# Side-chain substitutions in a minibinder against a plant terpene synthase domain

The target is a terpene synthase N-terminal domain-containing protein from Pentapetalae.

Target sequence: MSVQASAVLVSTQNVVPEENDSQTELQVQQLKEEVRKMVVGAADKPAKQLKLIDAIQRLGVSYHFETEIEAALQHIYDTYHLHGDNENDDDLYTTTLCFRLLRQQGHFMSCDVFNKFKDNKGKFMESLIIDVRGMLSLYEATHLKVYGEDILDEALAFTTAHLESLASNLSNPVATQVMHALERPI

Starting binder: KKKKKIKKKIKKMKKIIKAYGSEDQYEIMERLLDEAKADPDDDDAEAIMKIIKFFLLEYILYKRR

Structure prediction before any mutation:
Amino acid sequence: MSVQASAVLVSTQNVVPEENDSQTELQVQQLKEEVRKMVVGAADKPAKQLKLIDAIQRLGVSYHFETEIEAALQHIYDTYHLHGDNENDDDLYTTTLCFRLLRQQGHFMSCDVFNKFKDNKGKFMESLIIDVRGMLSLYEATHLKVYGEDILDEALAFTTAHLESLASNLSNPVATQVMHALERPI
Amino acid sequence: KKKKKIKKKIKKMKKIIKAYGSEDQYEIMERLLDEAKADPDDDDAEAIMKIIKFFLLEYILYKRR
């Protein structure tokens, strides 16, 4: 009773009876359209839109939204080229997420976007290591390297060294998430 | 206030994921929820939970067919 009442959109126990399969199909279609509207409606918040697209892709349900995802990523790519990197102060996480998703979709985003995370000696800033989410995202982005992109080799070495050091601390719960990401590239 | 309510929803969602998701999908959904819990914008967490709910309901329907 209480599980059925509390699981409005995930009411699998209410749908276990065969008659409720048609109602569950309607709920799935309704929820699919809500997800589509969220993706389209996030166009004025590109960082949020990228997070939604990433979640959809990681869960393997992007085939429902291919047109919307391609349109969103094309627009983000076009906007990047029109207004340039100079107006972009996105953090490490958002920059690397954008880079990965665009390249995964066949939009060639230049590695020059990472220059803002380098110091005046051309090395990745050590201050980045406290941003574990950003460091994991950078690590994942390096796997979209095209031959000859030395900066992504530098990024891989930088992220691997610091993330492996963090993961060796067994008392740190973040270390478990880091180890899983290092073993399972996207 | 709203942050506390969102954390309670995330805790309930993790229980549902454990009961109905596959092991590989559980790890993906857990990471997405943990990232959403750290996000100060409650709207992002609600959006991620909605995407997970869509996936779970569709996955359960697929398994029954």
């Amino acid at each position: 009773m209480s599980v059925q009442a509390s699981a409005v959109l995930v009411s699998t126990q209410n749908v276990v009876p065969e008659e409720n399969d048609s109602q569950t199909e309607l709920q799935v279609q309704q929820l699919k359209e809500e997800v589509r509207k969220m993706v389209v409606g996030a166009a004025d918040k590109p960082a949020k839109q990228l997070k939604l697209i990433d979640a959809i892709q990681r869960l393997g349900v992007s085939y429902h939204f291919e047109t919307e995802i391609e349109a969103a990523l094309q627009h983000i790519y076009d906007t990047y080229h029109l207004h340039g990197d100079n107006e972009n102060d996105d953090d490490l996480y958002t920059t690397t997420l954008c880079f990965r998703l665009l390249r995964q979709q066949g939009h060639f985003m230049s590695c020059d976007v990472f220059n803002k995370f380098k110091d005046n000696k051309g090395k990745f800033m050590e201050s980045l290591i406290i941003d574990v989410r950003g460091m994991l995202s950078l690590y994942e982005a390096t796997h979209l390297k095209v031959y000859g992109e030395d900066i992504l080799d530098e990024a891989l070495a930088f992220t691997t060294a610091h993330l492996e050091s963090l993961a060796s601390n067994l008392s740190n719960p973040v270390a478990t998430q880091v180890m899983h990401a290092l073993e399972r590239p996207i | 206030k709203k942050k506390k309510k969102i954390k309670k929803k995330i805790k309930k969602m993790k229980k549902i994921i454990k009961a109905y998701g596959s092991e590989d999908q559980y790890e993906i959904m857990e990471r997405l929820l943990d990232e959403a819990k750290a996000d100060p914008d409650d709207d992002d967490a609600e959006a991620i939970m909605k995407i997970i709910k869509f996936f779970l309901l569709e996955y359960i329907l697929y398994k029954r067919r």

All structures and binding effects here are computed estimates that await experimental confirmation.

## L32→F

The model suggests that L32→F leaves affinity lower than before. In the binder's second helix, leucine rests against target A55 and L59. Phenylalanine keeps A55 but trades L59 for D54 and R58. The rigid ring probably fits this nonpolar spot less well, so the starting design remains the running best.

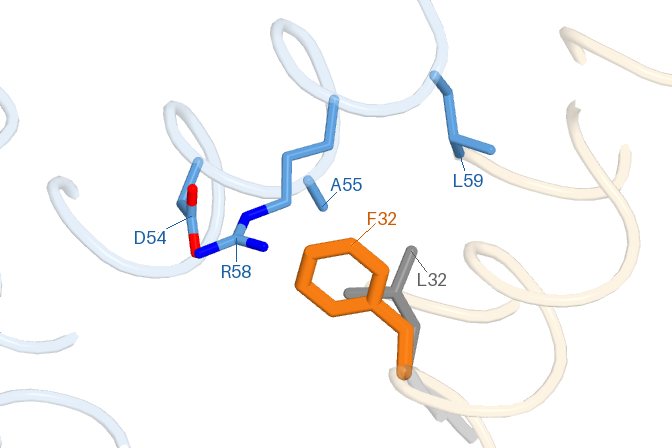
L32→F beside target D54, A55, R58 and L59, with the old side chain gray, the new one orange and target residues blue. Only one of the repeated predictions is pictured each time, with dashes for its possible hydrogen bonds; only those that persist from model to model count as bonds in the text.

## I51→S

Modeling suggests that, upon I51→S, the binder loses much of its affinity. From the third helix, isoleucine nestles among target V35, L52, A55 and I56, whereas serine only grazes this patch. Target L59 also loses binder I28, though it gains I52. A small polar side chain likely leaves the hydrophobic site underfilled, and isoleucine stays.

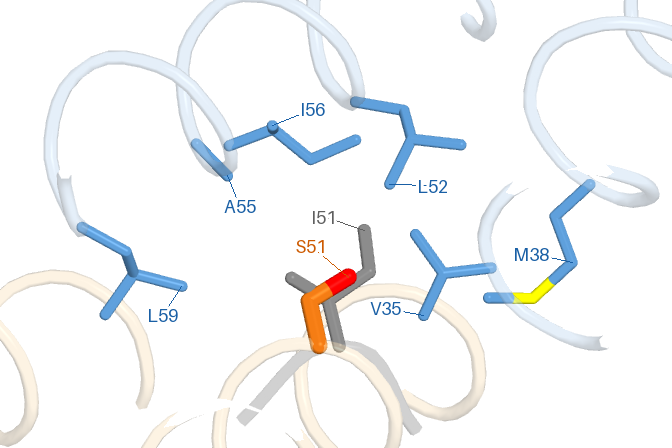
I51→S with target V35, M38, L52, A55, I56 and L59.

## D34→K and F54→Q

The pair D34→K and F54→Q is worth a look, because it sharply impairs predicted binding. Binder position 34, in the second helix, hardly reaches the target with either residue. F54, in the third, lies against target V28, L31, K32, V61, H64 and F65, and glutamine keeps only L31, K32 and F65. Putting a polar amide in this largely hydrophobic site is the likelier cause, although the pairing leaves that unproven. Both substitutions are dropped.

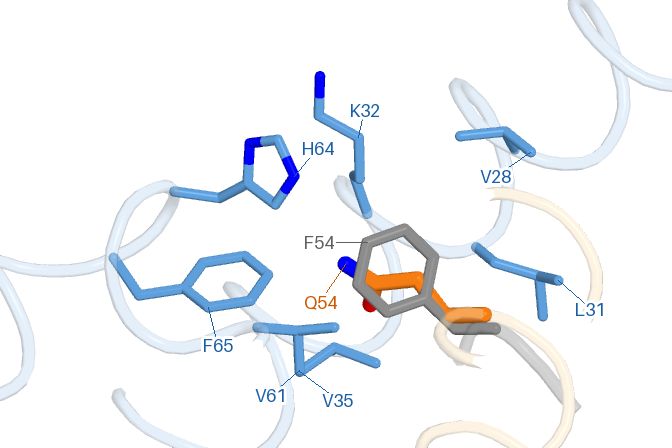
F54→Q with target V28, L31, K32, V35, V61, H64 and F65.

## F54→Y

Introduced into this binder, F54→Y is a neutral change for predicted binding. Tyrosine holds on to target L31, K32, V61 and F65, giving up V28 and H64 while reaching V35. The retained aromatic ring seems to fill the site adequately, but without a gain the running best keeps phenylalanine.

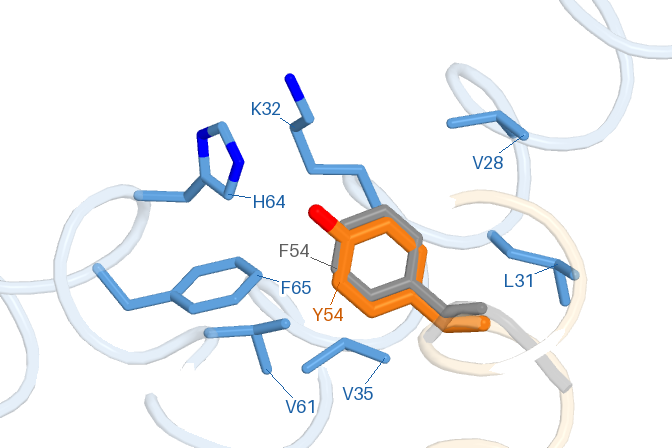
F54→Y with target V28, L31, K32, V35, V61, H64 and F65.

## I52→V and L57→V

Here is the call for I52→V with L57→V: computed binding is flat. Both sit in the third helix. Position 52 only brushes target L59, before and after. Position 57 moves from target L9 and V10 to Q27, V28 and L31, while binder F54 loses V28. One set of nonpolar contacts may simply replace another, and neither substitution is kept.

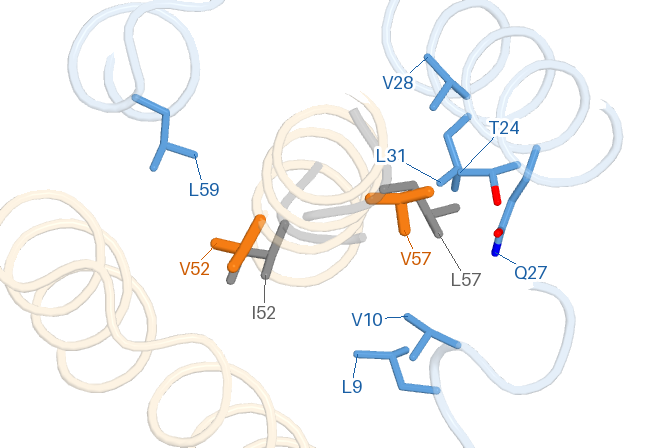
I52→V and L57→V with target L9, V10, T24, Q27, V28, L31 and L59.

## D44→Q

With D44→Q in place, the binder is predicted to outperform the running best. Near the start of the third helix, aspartate leans on target K48 and forms a salt bridge with target K51. Glutamine gives up that bridge but stays against K48 and hydrogen-bonds to its backbone. Binder D41 also gains packing and a salt bridge with K48.

Glutamine is longer than aspartate and can donate a hydrogen bond, which may explain how these contacts outweigh the lost charge pair. This variant becomes the running best.

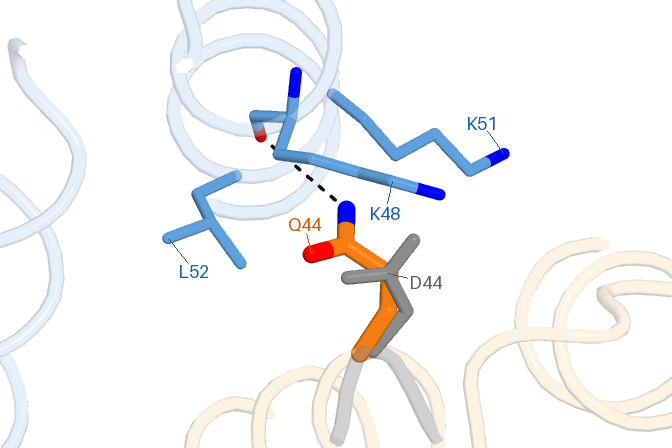
D44→Q with target K48, K51 and L52.

## L57→A

The model suggests that L57→A leaves affinity about where it was. In the running best, this third-helix leucine lies against target Q27 and L31. Alanine makes only glancing contact with V28 and L31, and the binder shifts on the target. Leucine is retained, though its bulk appears dispensable here, unlike that of binder I51.

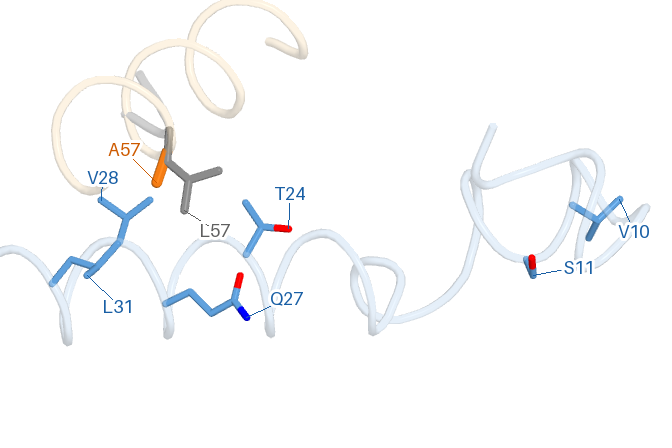
L57→A with target V10, S11, T24, Q27, V28 and L31.

## I16→L

Modeling suggests that, upon I16→L, the binder retains its affinity. Neither isomer makes lasting target contact from this spot in the first helix, so changing the branching plausibly matters little. Binder I48 picks up target L52 without an evident benefit, and the substitution is not carried forward.

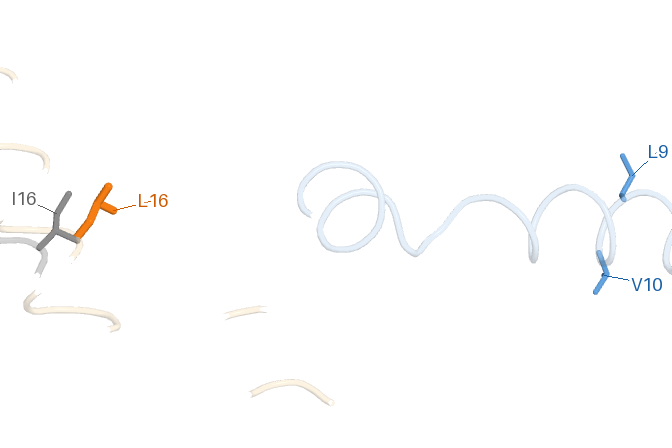
I16→L with target L9 and V10.

## K12→E

K12→E is worth a look, because it reverses a charge yet doesn't move predicted binding. Neither lysine nor glutamate at this first-helix position has a steady partner on the target, which probably explains why the sign of the charge makes little difference. The running best keeps lysine.

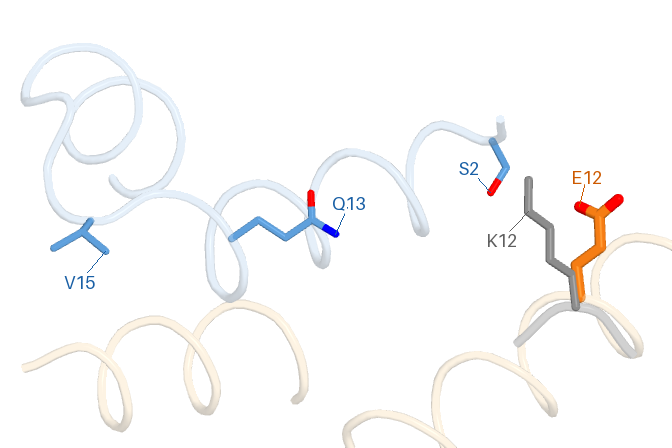
K12→E with target S2, Q13 and V15.

## K50→Y

Introduced into this binder, K50→Y is expected to be neutral for binding. The third-helix lysine lies along target L31, E34 and M38 and forms a salt bridge with E34. Tyrosine covers the same residues without the bridge. Either the charge pair contributes little or the ring's packing makes up for it. Lysine stays.

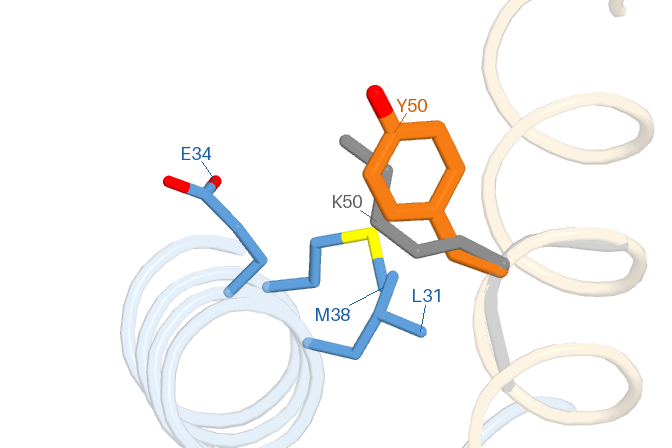
K50→Y with target L31, E34 and M38.

## F54→M

Here is the call for F54→M: predicted binding is flat. Like tyrosine, methionine keeps target L31, K32, V61 and F65 and exchanges V28 and H64 for V35. Elsewhere, binder I16 meets target T12 and binder E58 forms a salt bridge with target K32, while binder K50 loses packing against target L31 and E34.

Taken together, the variants at 54 suggest that the site needs a large, mostly nonpolar side chain, but not necessarily a ring. Phenylalanine remains in place.

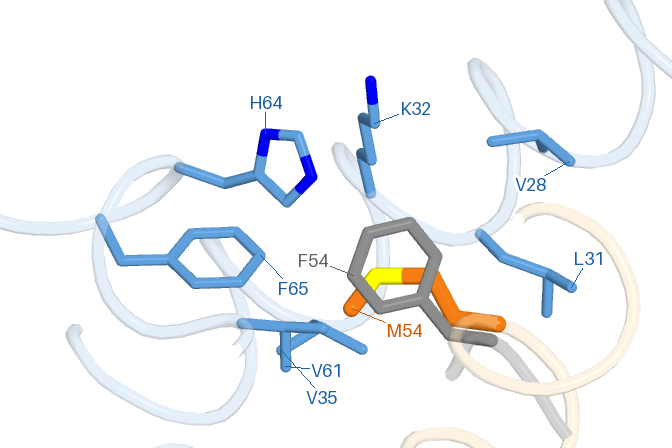
F54→M with target V28, L31, K32, V35, V61, H64 and F65.

## R65→Y

With R65→Y in place, the binder matches the running best in modeled affinity. The C-terminal arginine forms a salt bridge with target E25, whereas tyrosine just skims target D21. Binder L57 and I60 gain contacts with target L9 and A5, respectively. These may offset the loss, or a bridge at a chain end may be worth little. Arginine is kept.

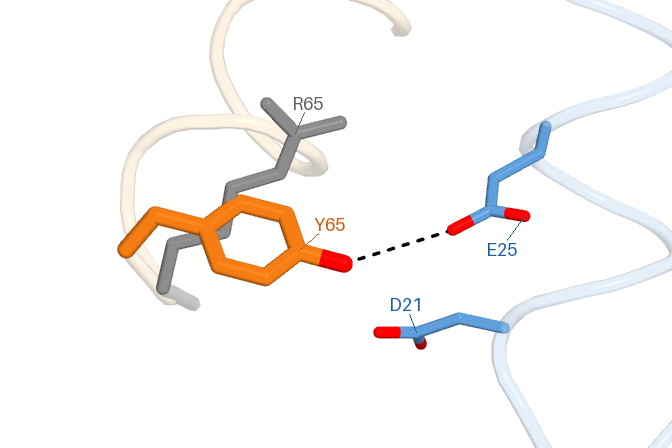
R65→Y with target D21 and E25.

## Y20→T

The model suggests that Y20→T leaves affinity essentially unchanged. This first-helix position has no persistent target contact with either residue, so removing the ring presumably costs little. Binder R64 gains a contact with target E18, but the variant does not replace the running best.

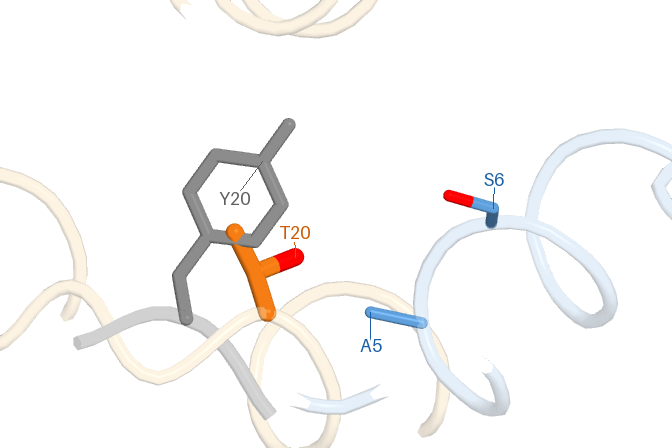
Y20→T with target A5 and S6.

## R64→F

Modeling suggests that, upon R64→F, the binder holds its affinity. At the end of the third helix, arginine's salt bridge with target D21 gives way to phenylalanine packing against target M1 and S2. Binder I16 also meets target V8, and binder I48 meets target L52. The new packing may roughly balance the lost bridge, and arginine stays.

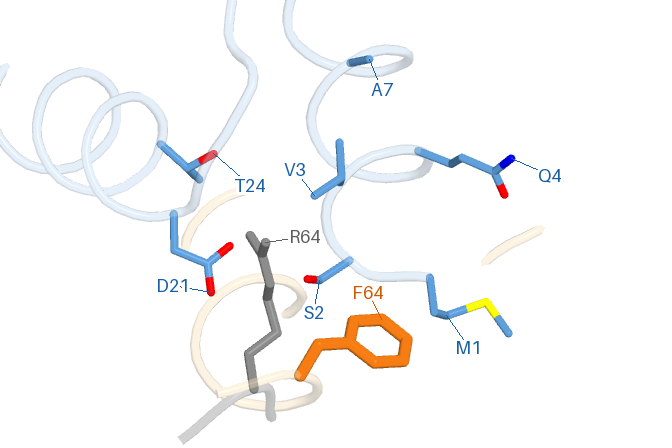
R64→F with target M1, S2, V3, Q4, A7, D21 and T24.

## E35→N and K53→V

The pair E35→N and K53→V is worth a look, because it improves predicted binding. In the second helix, position 35 trades a salt bridge with target K51 for packing against target R133. In the third, K53 scarcely reaches target L31, whereas valine sits against target Q13.

The binder also shifts on the target. Its K9 hydrogen-bonds to the backbone of target T12, its I16 meets target V8 and its Q44 meets target K51, while its D41 loses packing against target K48. Replacing a long charged side chain with compact valine may let the target's N-terminal stretch settle closer, but neither substitution is tested alone, so the credit cannot be divided. Both are carried forward.

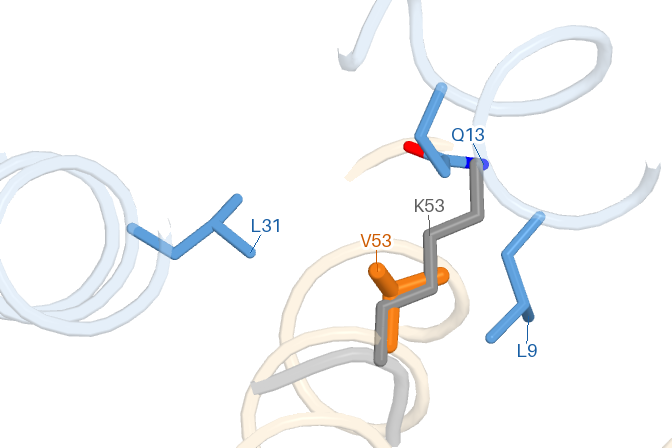
K53→V with target L9, Q13 and L31.

## The resulting design

The overall best carries E35→N, D44→Q and K53→V. It is predicted to bind better than the starting design, with a confidently modeled interface.

Final binder: KKKKKIKKKIKKMKKIIKAYGSEDQYEIMERLLDNAKADPDDDQAEAIMKIIVFFLLEYILYKRR

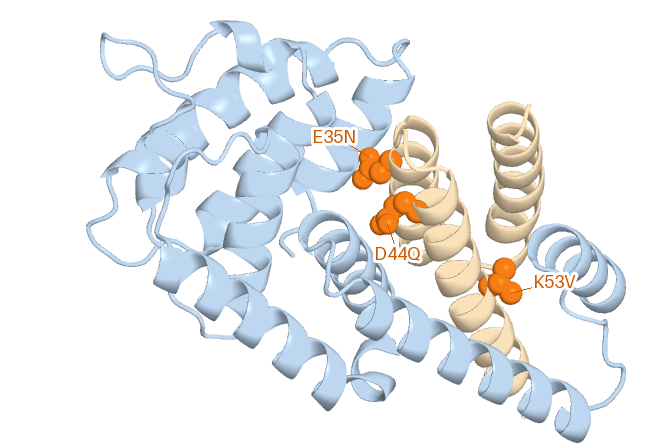
The final complex, with the target pale blue, the binder pale orange and side chains that differ from the start as orange spheres.

## What this target wants from a binder

The predictions favor a hydrophobic center built on the binder's second and third helices. Position 51 wants a substantial nonpolar side chain, such as isoleucine, against target V35, L52, A55 and I56. Position 54 accepts phenylalanine, tyrosine or methionine against target L31, K32, V61 and F65. At 32, leucine suits target A55 and L59 better than phenylalanine does. Binder I28 and F55 also cover target L59, though neither is varied.

Around that center, the predictions favor glutamine at 44, hydrogen-bonded to the backbone of target K48, and asparagine at 35 together with valine at 53. Both improvements give up a salt bridge to target K51, although binder D39 still supplies one in the final design. Binder positions 50, 57, 64 and 65 tolerate the substitutions tried. So do 12, 16 and 20, but those touch the target's N-terminal helix in the final pose and may now be less forgiving.

The choices to avoid, by these predictions, are a small polar residue at 51, a bulky ring at 32 and probably a polar amide at 54.